# Design review: a nanobody against a bacterial HPt domain-containing protein

The target is an HPt domain-containing protein from bacteria.

Target sequence: MDFKHLANELGVGEDIFIELVDSWINSTGEDIVTLESVRDASDINKAVDYAHKIKGASFQLGFNEIAEVAKSVEIRARSGSIEGLAAALGELRTKRVEIMEFRKNFPTHA

Starting nanobody binder, numbered sequentially rather than by an antibody scheme: DVQLVESGGGLVQPGGSLRLSCAASESTLSSYVMAWYRQGPGEQRELVAVIGRSGSTDYADSVKGRFTISRDNAKNMVYLLMSNLRPEDTAVYYCNRGINEPWGQGTQVTVSS

Computed backbone of the complex, before any changes:
Amino acid sequence: MDFKHLANELGVGEDIFIELVDSWINSTGEDIVTLESVRDASDINKAVDYAHKIKGASFQLGFNEIAEVAKSVEIRARSGSIEGLAAALGELRTKRVEIMEFRKNFPTHA
Amino acid sequence: DVQLVESGGGLVQPGGSLRLSCAASESTLSSYVMAWYRQGPGEQRELVAVIGRSGSTDYADSVKGRFTISRDNAKNMVYLLMSNLRPEDTAVYYCNRGINEPWGQGTQVTVSS
């Protein structure tokens, strides 16, 4: 993971990119918790909405692997299925921790 | 929960100016990086301007020198001043706390001769 490269691709300075990463970490953590509450088809719109949310934010920052996991959840949920959601959430949690470690080790502090 | 309400869009001639506003109903915006995005017809949503918590700013290359993002933390507002508007600036404009949903309804800007 190369935050300097990703910041350049987005067209922002590294300080601003790190603030966007912080926002992503916090929001995605909350969204994962919300998705953990999804139990069945009565909650399917929640799965669609929150998977779409994680997907969009992840693509914008260039977290493409994370975005593809969220996209798969969104596609399945739009077709009426939450099959594979628990496994996808596990993967999202792991990747979020990896992003947090890269953020923690990034040297831009004021 | 946070709802962001965009306003200030409209129809304007090329070369004109508009000032967009972003308000939050229940949250202090000073705690967040804030950004403006836009989405033109058939296009993906793109970052236009961003302002960090410290006041640092960045802009998409396509709007540098023409657009200015600002914030007024006392009024809990974020602004986008758009000058020298071009037809390609036509889009729905959205404000956001960083990069994350939910997105508001946006405000339409149409630049037409």
């Amino acid at each position: 993971m190369d935050f300097k490269h990703l910041a350049n691709e987005l067209g922002v300075g590294e300080d601003i990119f790190i603030e966007l990463v912080d926002s992503w970490i916090n929001s995605t953590g909350e969204d994962i918790v919300t998705l953990e509450s999804v139990r069945d088809a009565s909650d399917i719109n929640k799965a669609v909405d929150y998977a779409h949310k994680i997907k969009g934010a992840s693509f914008q920052l260039g977290f493409n692997e994370i975005a593809e996991v969220a996209k798969s959840v969104e596609i399945r949920a739009r077709s009426g299925s939450i099959e594979g959601l628990a496994a996808a959430l596990g993967e999202l949690r792991t990747k979020r921790v990896e992003i947090m470690e890269f953020r923690k080790n990034f040297p831009t502090h004021a | 929960d946070v709802q962001l309400v965009e306003s200030g869009g409209g129809l304007v001639q090329p070369g004109g100016s508009l000032r967009l506003s972003c308000a939050a109903s229940e949250s202090t915006l000073s705690s967040y990086v804030m950004a403006w995005y836009r989405q033109g017809p058939g296009e993906q949503r793109e970052l236009v301007a961003v302002i960090g918590r410290s006041g640092s700013t960045d802009y998409a290359d396509s709007v540098k020198g023409r657009f200015t993002i600002s914030r007024d933390n006392a009024k809990n507002m974020v602004y986008l001043l758009m000058s020298n508007l071009r037809p390609e600036d036509t889009a729905v404009y959205y404000c956001n706390r960083g990069i994350n949903e939910p997105w508001g309804q946006g405000t339409q800007v149409t630049v037409s001769s």

All structures and binding outcomes here are computed predictions, not measurements.

## Candidate 1

Binder Val50 to Ile and Asp58 to Leu, both in CDR2, make predicted binding much weaker than in the starting design. Originally, both residues rest against target Ile16, and Asp58 also contacts target Val12 and hydrogen-bonds to the backbone of target Gly13. The variant cannot be placed reliably. Leucine's side chain cannot form that bond and isoleucine may crowd the site, but their effects are not separated.

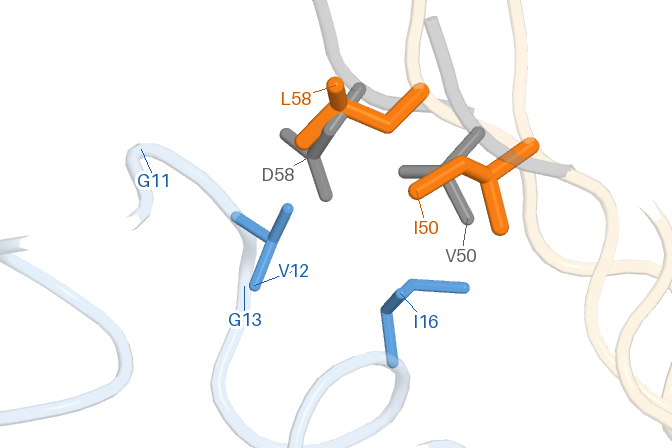
Binder Asp58 to Leu and Val50 to Ile, with old side chains gray, new ones orange, and target Val12, Gly13 and Ile16 blue. These views use one predicted model apiece and draw its polar contacts as dashes; the text goes by what most predictions agree on, which may be fewer bonds.

## Candidate 2

Binder Gly52 to Ser, in CDR2, leaves predicted binding about the same. Serine, like glycine, only grazes target Ile16 and Glu19, while neighboring binder Arg53 loses its packing against that glutamate. A small side chain seems to be tolerated, but the substitution is not kept.

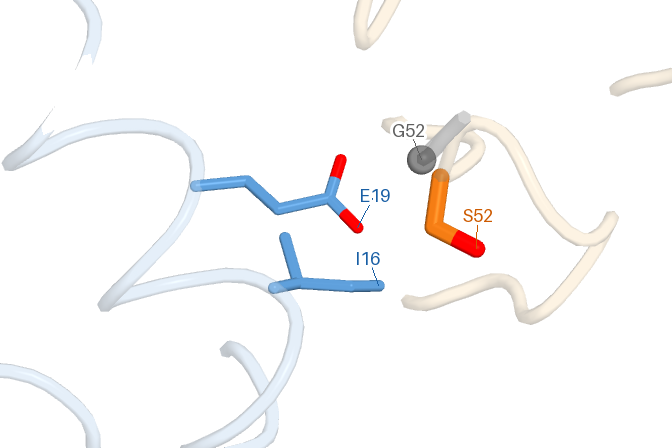
Binder Gly52 to Ser beside target Ile16 and Glu19.

## Candidate 3

With binder Thr57 to Arg, in CDR2, predicted binding is essentially unchanged. Either residue makes only marginal contact with target Ile16, which may explain why a long, charged side chain is accepted. Elsewhere, binder Asn100 gains contact with target Ala57, and binder Glu101 stops packing against target Lys53. The starting design remains the best design so far.

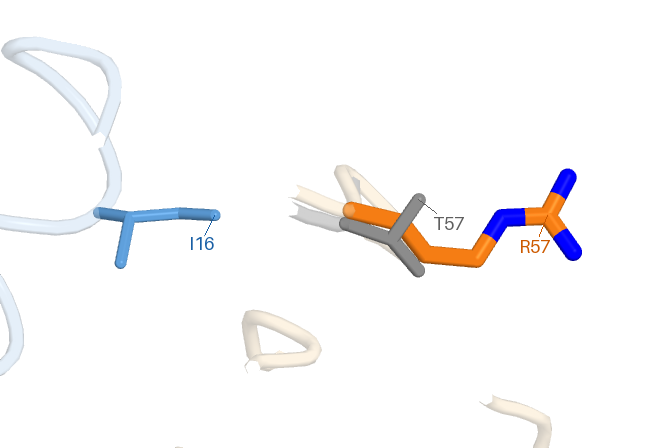
Binder Thr57 to Arg near target Ile16.

## Candidate 4

This candidate combines binder Gly52 to Leu and Ser56 to Met in CDR2 with Asn100 to Ile and Glu101 to Gln in CDR3, and is expected to be a much weaker binder. Beforehand, binder Ser56, Asn100 and Glu101 lie against target Ile16, Ser27 and Lys53, respectively. No dependable complex emerges afterward. Added bulk in CDR2 or lost polarity in CDR3 could be responsible.

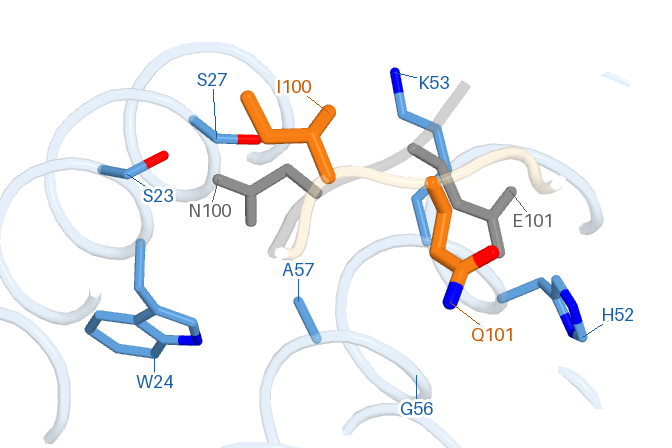
Binder Glu101 to Gln and Asn100 to Ile, with target Ser23, Ser27 and Lys53.

## Candidate 5

Binder Val33 to Asp, Asp58 to Leu, Gly98 to Lys and Glu101 to Arg give a design predicted to bind far more weakly. Val33, in CDR1, normally sits against target Glu19 and Leu20, where an aspartate would face a like charge and a nonpolar side chain. Arginine at binder position 101 could similarly repel target Lys53. These are inferences, since the variant has no trustworthy binding geometry.

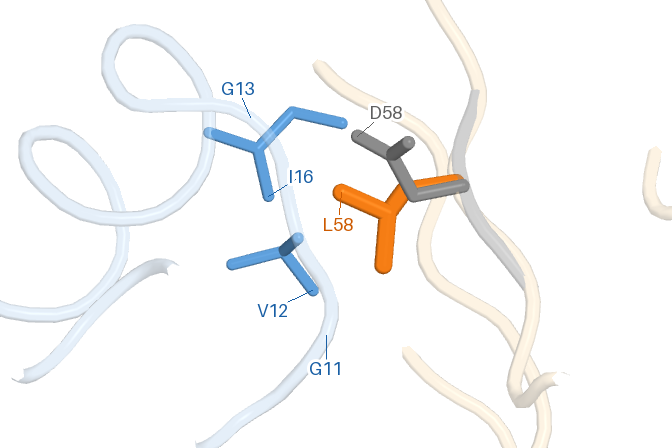
Binder Asp58 to Leu, overlaid on the earlier design's pose, with target Val12, Gly13 and Ile16.

## Candidate 6

After binder Arg53 to Phe, Ser56 to Asn, Asp58 to Leu and Asn100 to Pro, predicted binding is much weaker. In the starting CDR2, Arg53 forms a salt bridge and a backbone hydrogen bond with target Glu19. Phenylalanine cannot supply the charge, leucine gives up the side-chain bond to target Gly13, and proline may distort CDR3. The new arrangement is too uncertain to show which matters most.

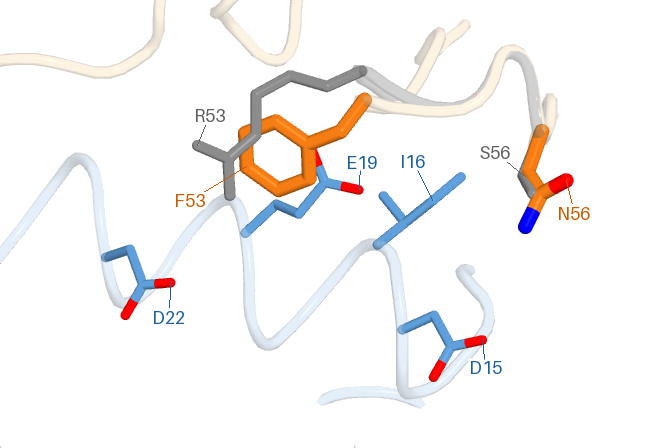
Binder Arg53 to Phe and Ser56 to Asn, overlaid on the earlier design's pose, with target Asp15, Ile16 and Glu19.

## Candidate 7

Binder Gly52 to Glu, Asp58 to Ser, Tyr59 to Pro and Gly98 to Asp together weaken predicted binding greatly. Originally, binder Gly52 skims target Ile16 and Glu19, binder Tyr59 skims target Gly11, and binder Gly98 skims target Leu20 and Ser23. The variant finds no convincing placement. The glycine sites may lack room for acidic side chains, though the proline or the loss of Asp58 could equally account for it.

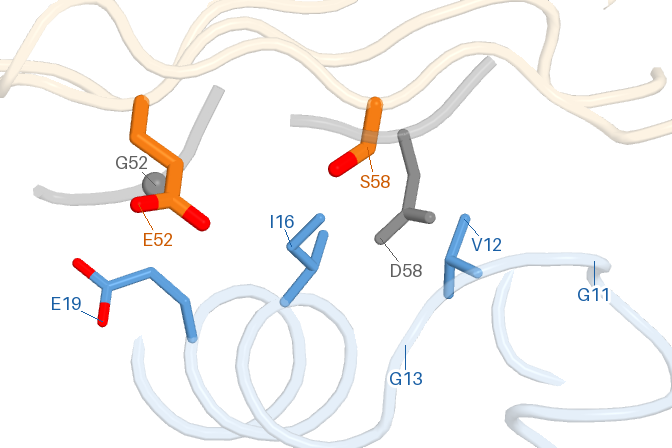
Binder Asp58 to Ser and Gly52 to Glu, with target Gly13, Ile16 and Glu19.

## Candidate 8

Carrying binder Gly52 to Val, Ser56 to Ala, Asn100 to Gln and Pro102 to Thr, this candidate is expected to be a far weaker binder. The substitutions alter residues that meet target Ile16 and Ser27, along with a CDR3 proline that has no lasting target contact. The new contacts cannot be read with confidence. Branched valine may be too bulky at binder position 52, where serine fits, but it is not tested alone.

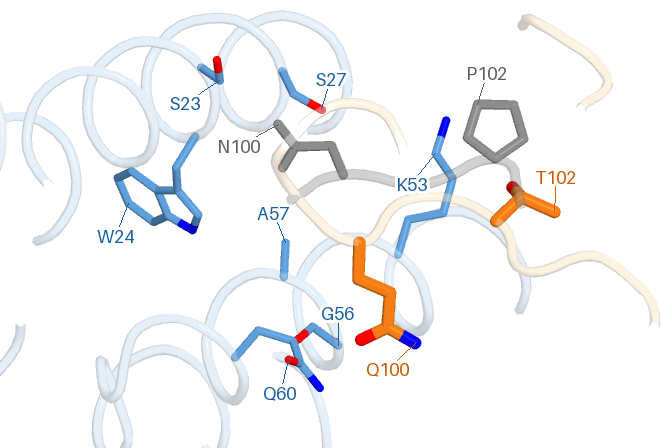
Binder Asn100 to Gln and Pro102 to Thr, with target Ser27, Lys53 and Gln60.

## Candidate 9

With binder Val33 to Ile, Thr57 to Arg, Asn100 to His and Glu101 to Asp, predicted binding is stronger, and this becomes the best design so far. The longer Ile33 reaches target Ile16 as well as Glu19 and Leu20. Where Asn100 simply leans on target Ser27, His100 packs against target Asn26 and Ser27 and makes backbone hydrogen bonds with target Ser23, Ser27 and Lys53.

Binder Arg97 and Ile99 also gain backbone bonds to target Ser23, although packing is lost between binder Ile99 and target Leu61 and between binder Arg53 and target Glu19. Binder Arg57 and Asp101 make little or no contact. Better seating of CDR3 is a plausible cause, but the gain belongs to the set.

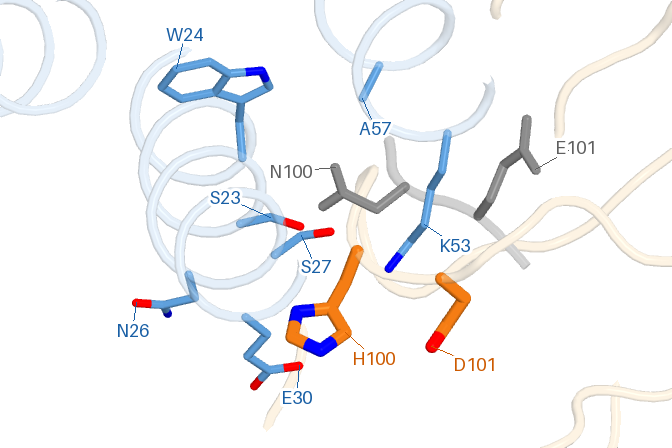
Binder Asn100 to His and Glu101 to Asp, with target Ser23, Asn26, Ser27 and Lys53.

## Candidate 10

Binder Ile33 to Tyr and Gly98 to Leu make predicted binding much weaker than for candidate 9. Ile33 fits against target Ile16, Glu19 and Leu20, while Gly98 lightly touches target Leu20 and Ser23. No credible complex forms with the larger residues, perhaps because one or both push the binder away from this helix.

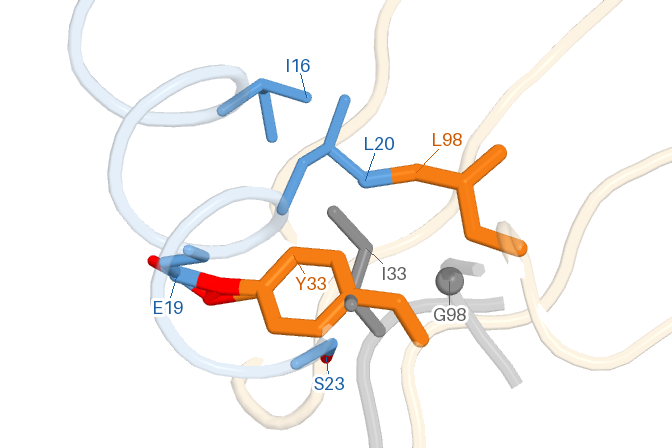
Binder Ile33 to Tyr and Gly98 to Leu, with target Ile16, Glu19, Leu20 and Ser23.

## Candidate 11

Binder Arg53 to Asn, on its own, yields a design predicted to bind far more weakly. Arginine provides the salt bridge and backbone hydrogen bond to target Glu19, and with asparagine the binder has no well-defined position. Asparagine is shorter and neutral, which suggests that a positive charge reaching this glutamate is an important anchor.

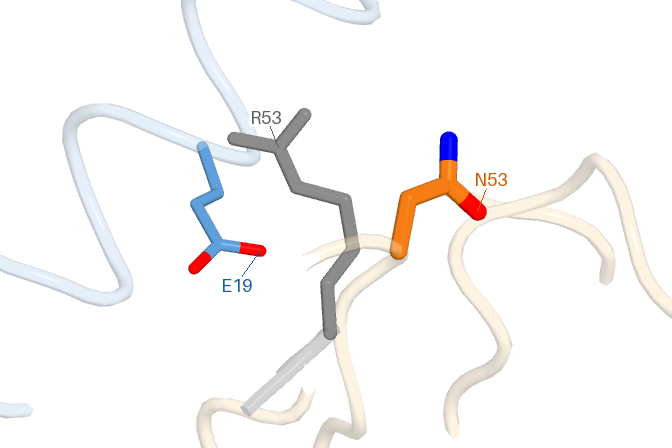
Binder Arg53 to Asn beside target Glu19.

## Candidate 12

Binder Thr28 to Asp in CDR1 and Gly52 to Ser in CDR2 give a design predicted to bind more tightly, and both are carried forward. Position 28 has no persistent target contact before or after, and position 52 still only brushes target Ile16 and Glu19. Binder Asp58 picks up packing against target Ile16, but the contacts explain little else. Since Ser52 is neutral in candidate 2, the gain may come from Asp28 or from serine in its new context.

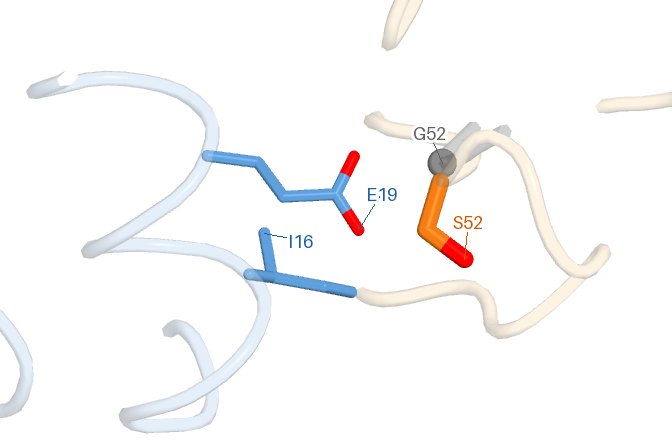
Binder Gly52 to Ser with target Ile16 and Glu19.

## Candidate 13

Reverting binder His100 to Asn makes predicted binding weaker than for candidate 12. Asparagine keeps the backbone bonds with target Ser27 and Lys53, but loses contact with target Asn26 and packs against target Ser23 without bonding to it. Binder Arg97 and Ile99 also lose their bonds to that serine, and binder Ile33 slips off target Ile16. This isolates a benefit of histidine, which may help position the surrounding loop.

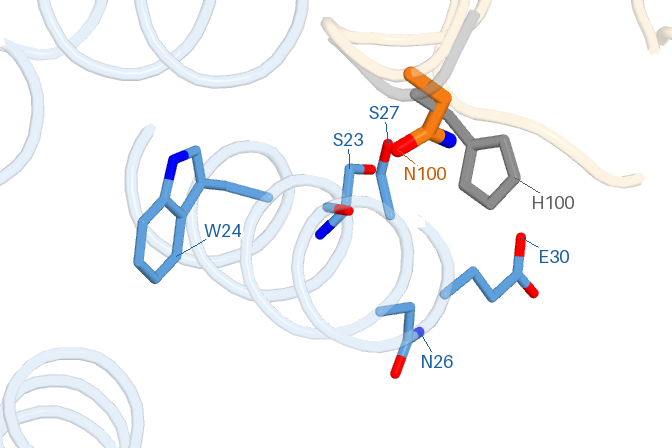
Binder His100 to Asn, with target Ser23, Asn26 and Ser27.

## Candidate 14

Binder Pro102 to Leu, in CDR3, makes predicted binding much stronger, and this becomes the best design so far. Proline at this stage rests against target Lys53, whereas leucine has no stable target contact, so the effect appears indirect. Binder Arg53, Ser56 and Ile99 gain packing against target Glu19, Ile16 and Leu20, respectively.

In exchange, binder Ile33 loses target Ile16, and binder Arg97 and His100 lose their backbone bonds to target Ser23. His100 now lies against target Gly56, Ala57 and Gln60. Removing proline's backbone constraint may let CDR3 settle into a more favorable position.

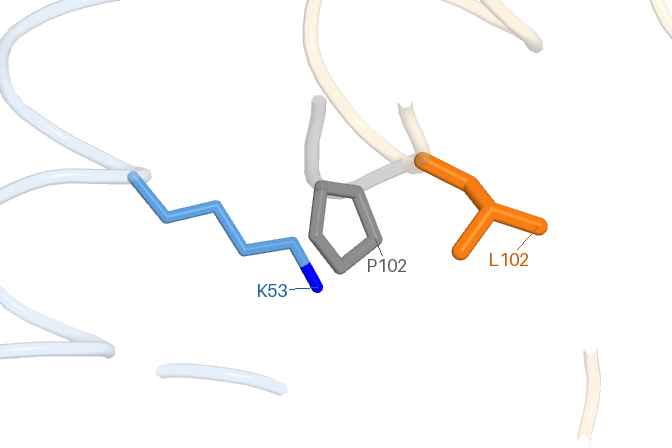
Binder Pro102 to Leu with target Lys53.

## Candidate 15

With binder Ile33 to Pro and Ser56 to His, the design is expected to be a weaker binder than candidate 14. Proline retains contact with target Glu19 and Leu20, while histidine trades serine's packing against target Ile16 for a hydrogen bond to target Asp15. Binder Tyr37 and His100 gain bonds to target Gln60 and the target Ala57 backbone, respectively, but binder Ile99 loses target Leu20. The added hydrogen bonds may not repay the lost nonpolar packing.

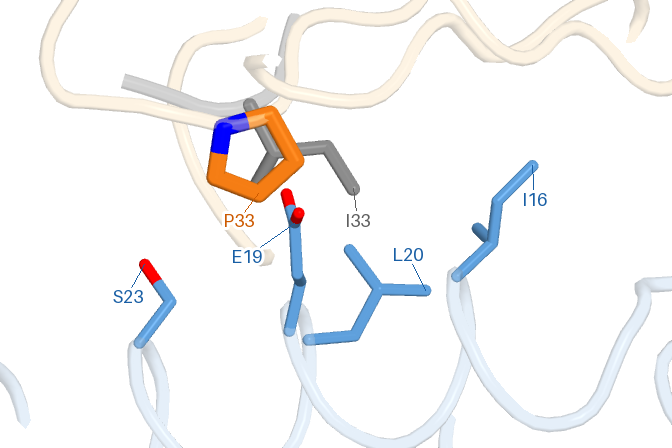
Binder Ile33 to Pro, with target Ile16, Glu19, Leu20 and Ser23.

## Candidate 16

For binder Asp58 to Gln alone, predicted binding is much weaker. Glutamine preserves the packing against target Val12 and Ile16 and the hydrogen bond to the target Gly13 backbone. The only loss is elsewhere, between binder His100 and target Gln60, so the local contacts do not explain the drop. Aspartate's charge or shorter reach may suit this spot, where a target loop leads into a helix.

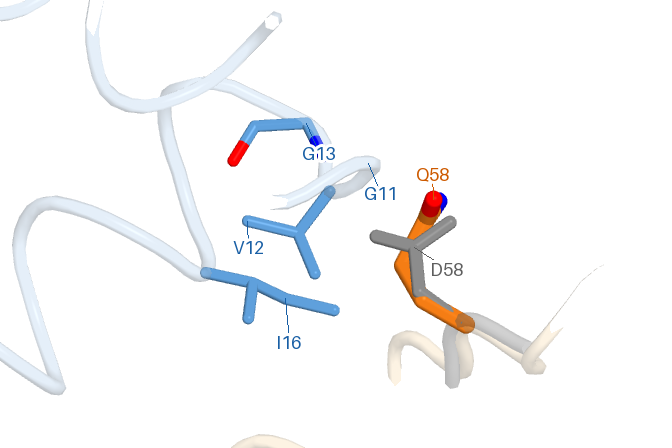
Binder Asp58 to Gln, with target Gly11, Val12, Gly13 and Ile16.

## Candidate 17

Binder Asp58 to Lys and Ile99 to Ala produce a candidate predicted to bind far more weakly. In the best design so far, Ile99 nestles among target Leu20, Ser23, Trp24, Ala57, Gln60 and Leu61. Alanine would leave much of this largely nonpolar site empty, while lysine reverses the charge at an already sensitive position. Either could explain why no reliable complex is obtained.

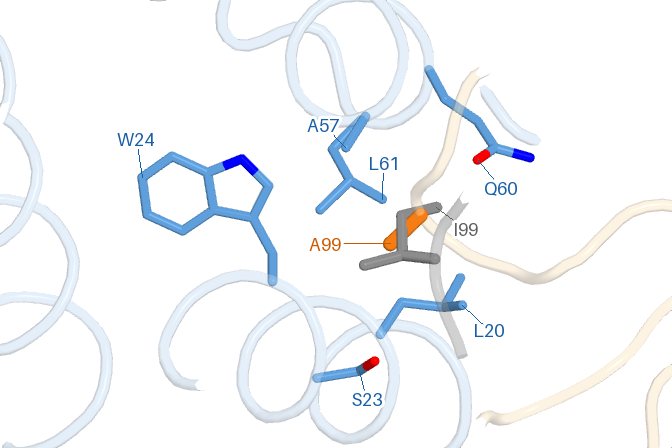
Binder Ile99 to Ala, with target Leu20, Trp24, Ala57, Gln60 and Leu61.

## Candidate 18

Pairing binder Asp58 to Ser with His100 to Phe makes predicted binding much weaker. His100 packs against target Gly56, Ala57 and Gln60, hydrogen-bonding to the glycine's backbone and to the glutamine. Phenylalanine offers a ring without the polar nitrogens, and serine may fall short of target Gly13. The variant's placement is uncertain, and neither substitution can be singled out.

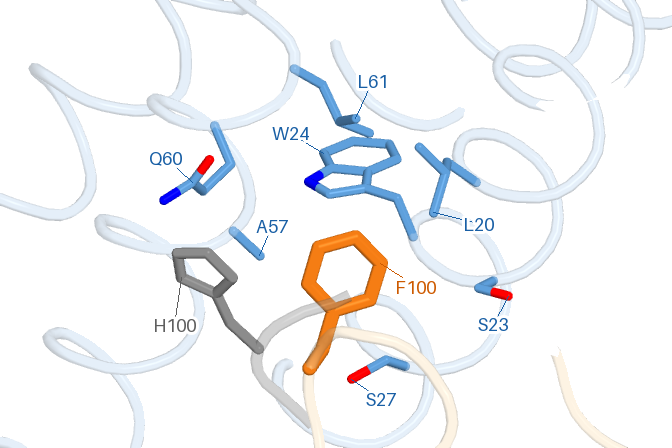
Binder His100 to Phe, with target Trp24, Ser27, Ala57 and Gln60.

## Candidate 19

Binder Ile33 to Val, Ser52 to Gly, Arg57 to Thr and Asp101 to Glu restore four starting residues, and the result is expected to be a much weaker binder. Contacts at the first three positions are unchanged, while position 101 shifts its glancing contact from target Ser27 and Lys53 to target Gly56. However, binder Asp58 loses packing against target Ile16, and binder Ile99 loses its backbone bond to target Ser23. Some of the replaced residues may therefore support the main contacts indirectly.

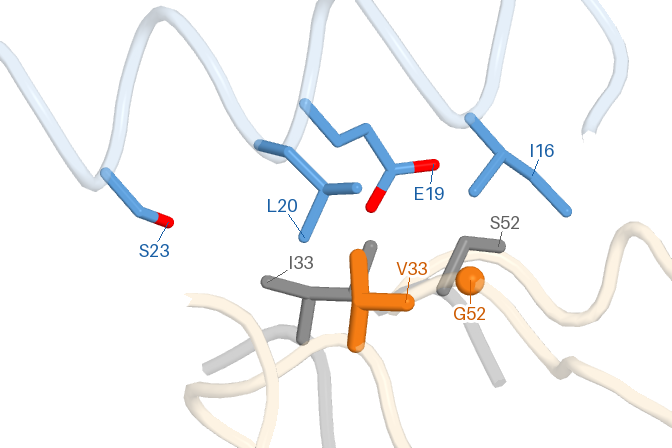
Binder Ile33 to Val and Ser52 to Gly, with target Ile16, Glu19 and Leu20.

## The final design

Candidate 14 is the best overall, with a confidently modelled interface and much stronger predicted binding than the starting nanobody. It carries Thr28 to Asp, Val33 to Ile, Gly52 to Ser, Thr57 to Arg, Asn100 to His, Glu101 to Asp and Pro102 to Leu.

Final sequence: DVQLVESGGGLVQPGGSLRLSCAASESDLSSYIMAWYRQGPGEQRELVAVISRSGSRDYADSVKGRFTISRDNAKNMVYLLMSNLRPEDTAVYYCNRGIHDLWGQGTQVTVSS

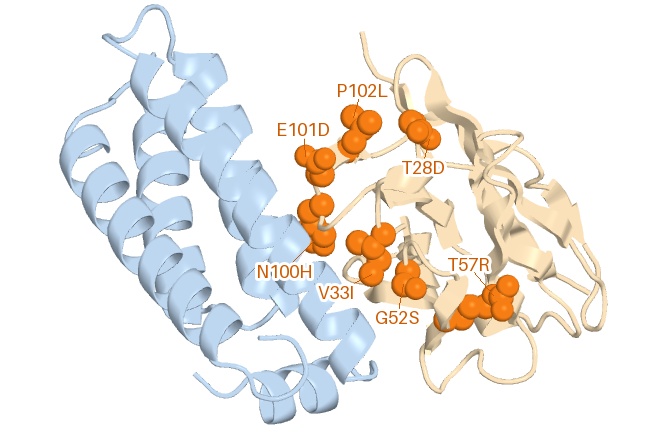
The final complex, with the target pale blue, the binder pale orange and side chains that differ from the start as orange spheres.

## What this target wants from a binder

The predictions favor two charged anchors in the binder's CDR2: Arg53, paired with target Glu19, and Asp58, against target Val12, Gly13 and Ile16. Replacing either alone with a neutral amide sharply weakens predicted binding. Around them, binder Val50 and Ser56 cover target Ile16, and binder Ile33 meets target Glu19 and Leu20. From the binder's framework, Leu47 and Tyr37 contact target Leu10 and Gln60, respectively.

In CDR3, the predictions favor a substantial nonpolar side chain, Ile99, in the site around target Leu20, Trp24 and Leu61, although it is never changed alone. Beside it they favor the polar ring of binder His100, hydrogen-bonded to target Gly56 and Gln60. Leucine is strongly preferred to proline at binder position 102, probably through loop shape. Binder Ile33, Ser52, Arg57 and Asp101 are favored as a group, and Asp28 is supported only together with Ser52.

The clearest thing to avoid is replacing either charged anchor. With less certainty, because the evidence comes from combined substitutions, the predictions also disfavor bulky or charged residues at binder positions 52 and 98, aspartate, tyrosine or proline at binder position 33, and trading packing against target Ile16 and Leu20 for extra hydrogen bonds.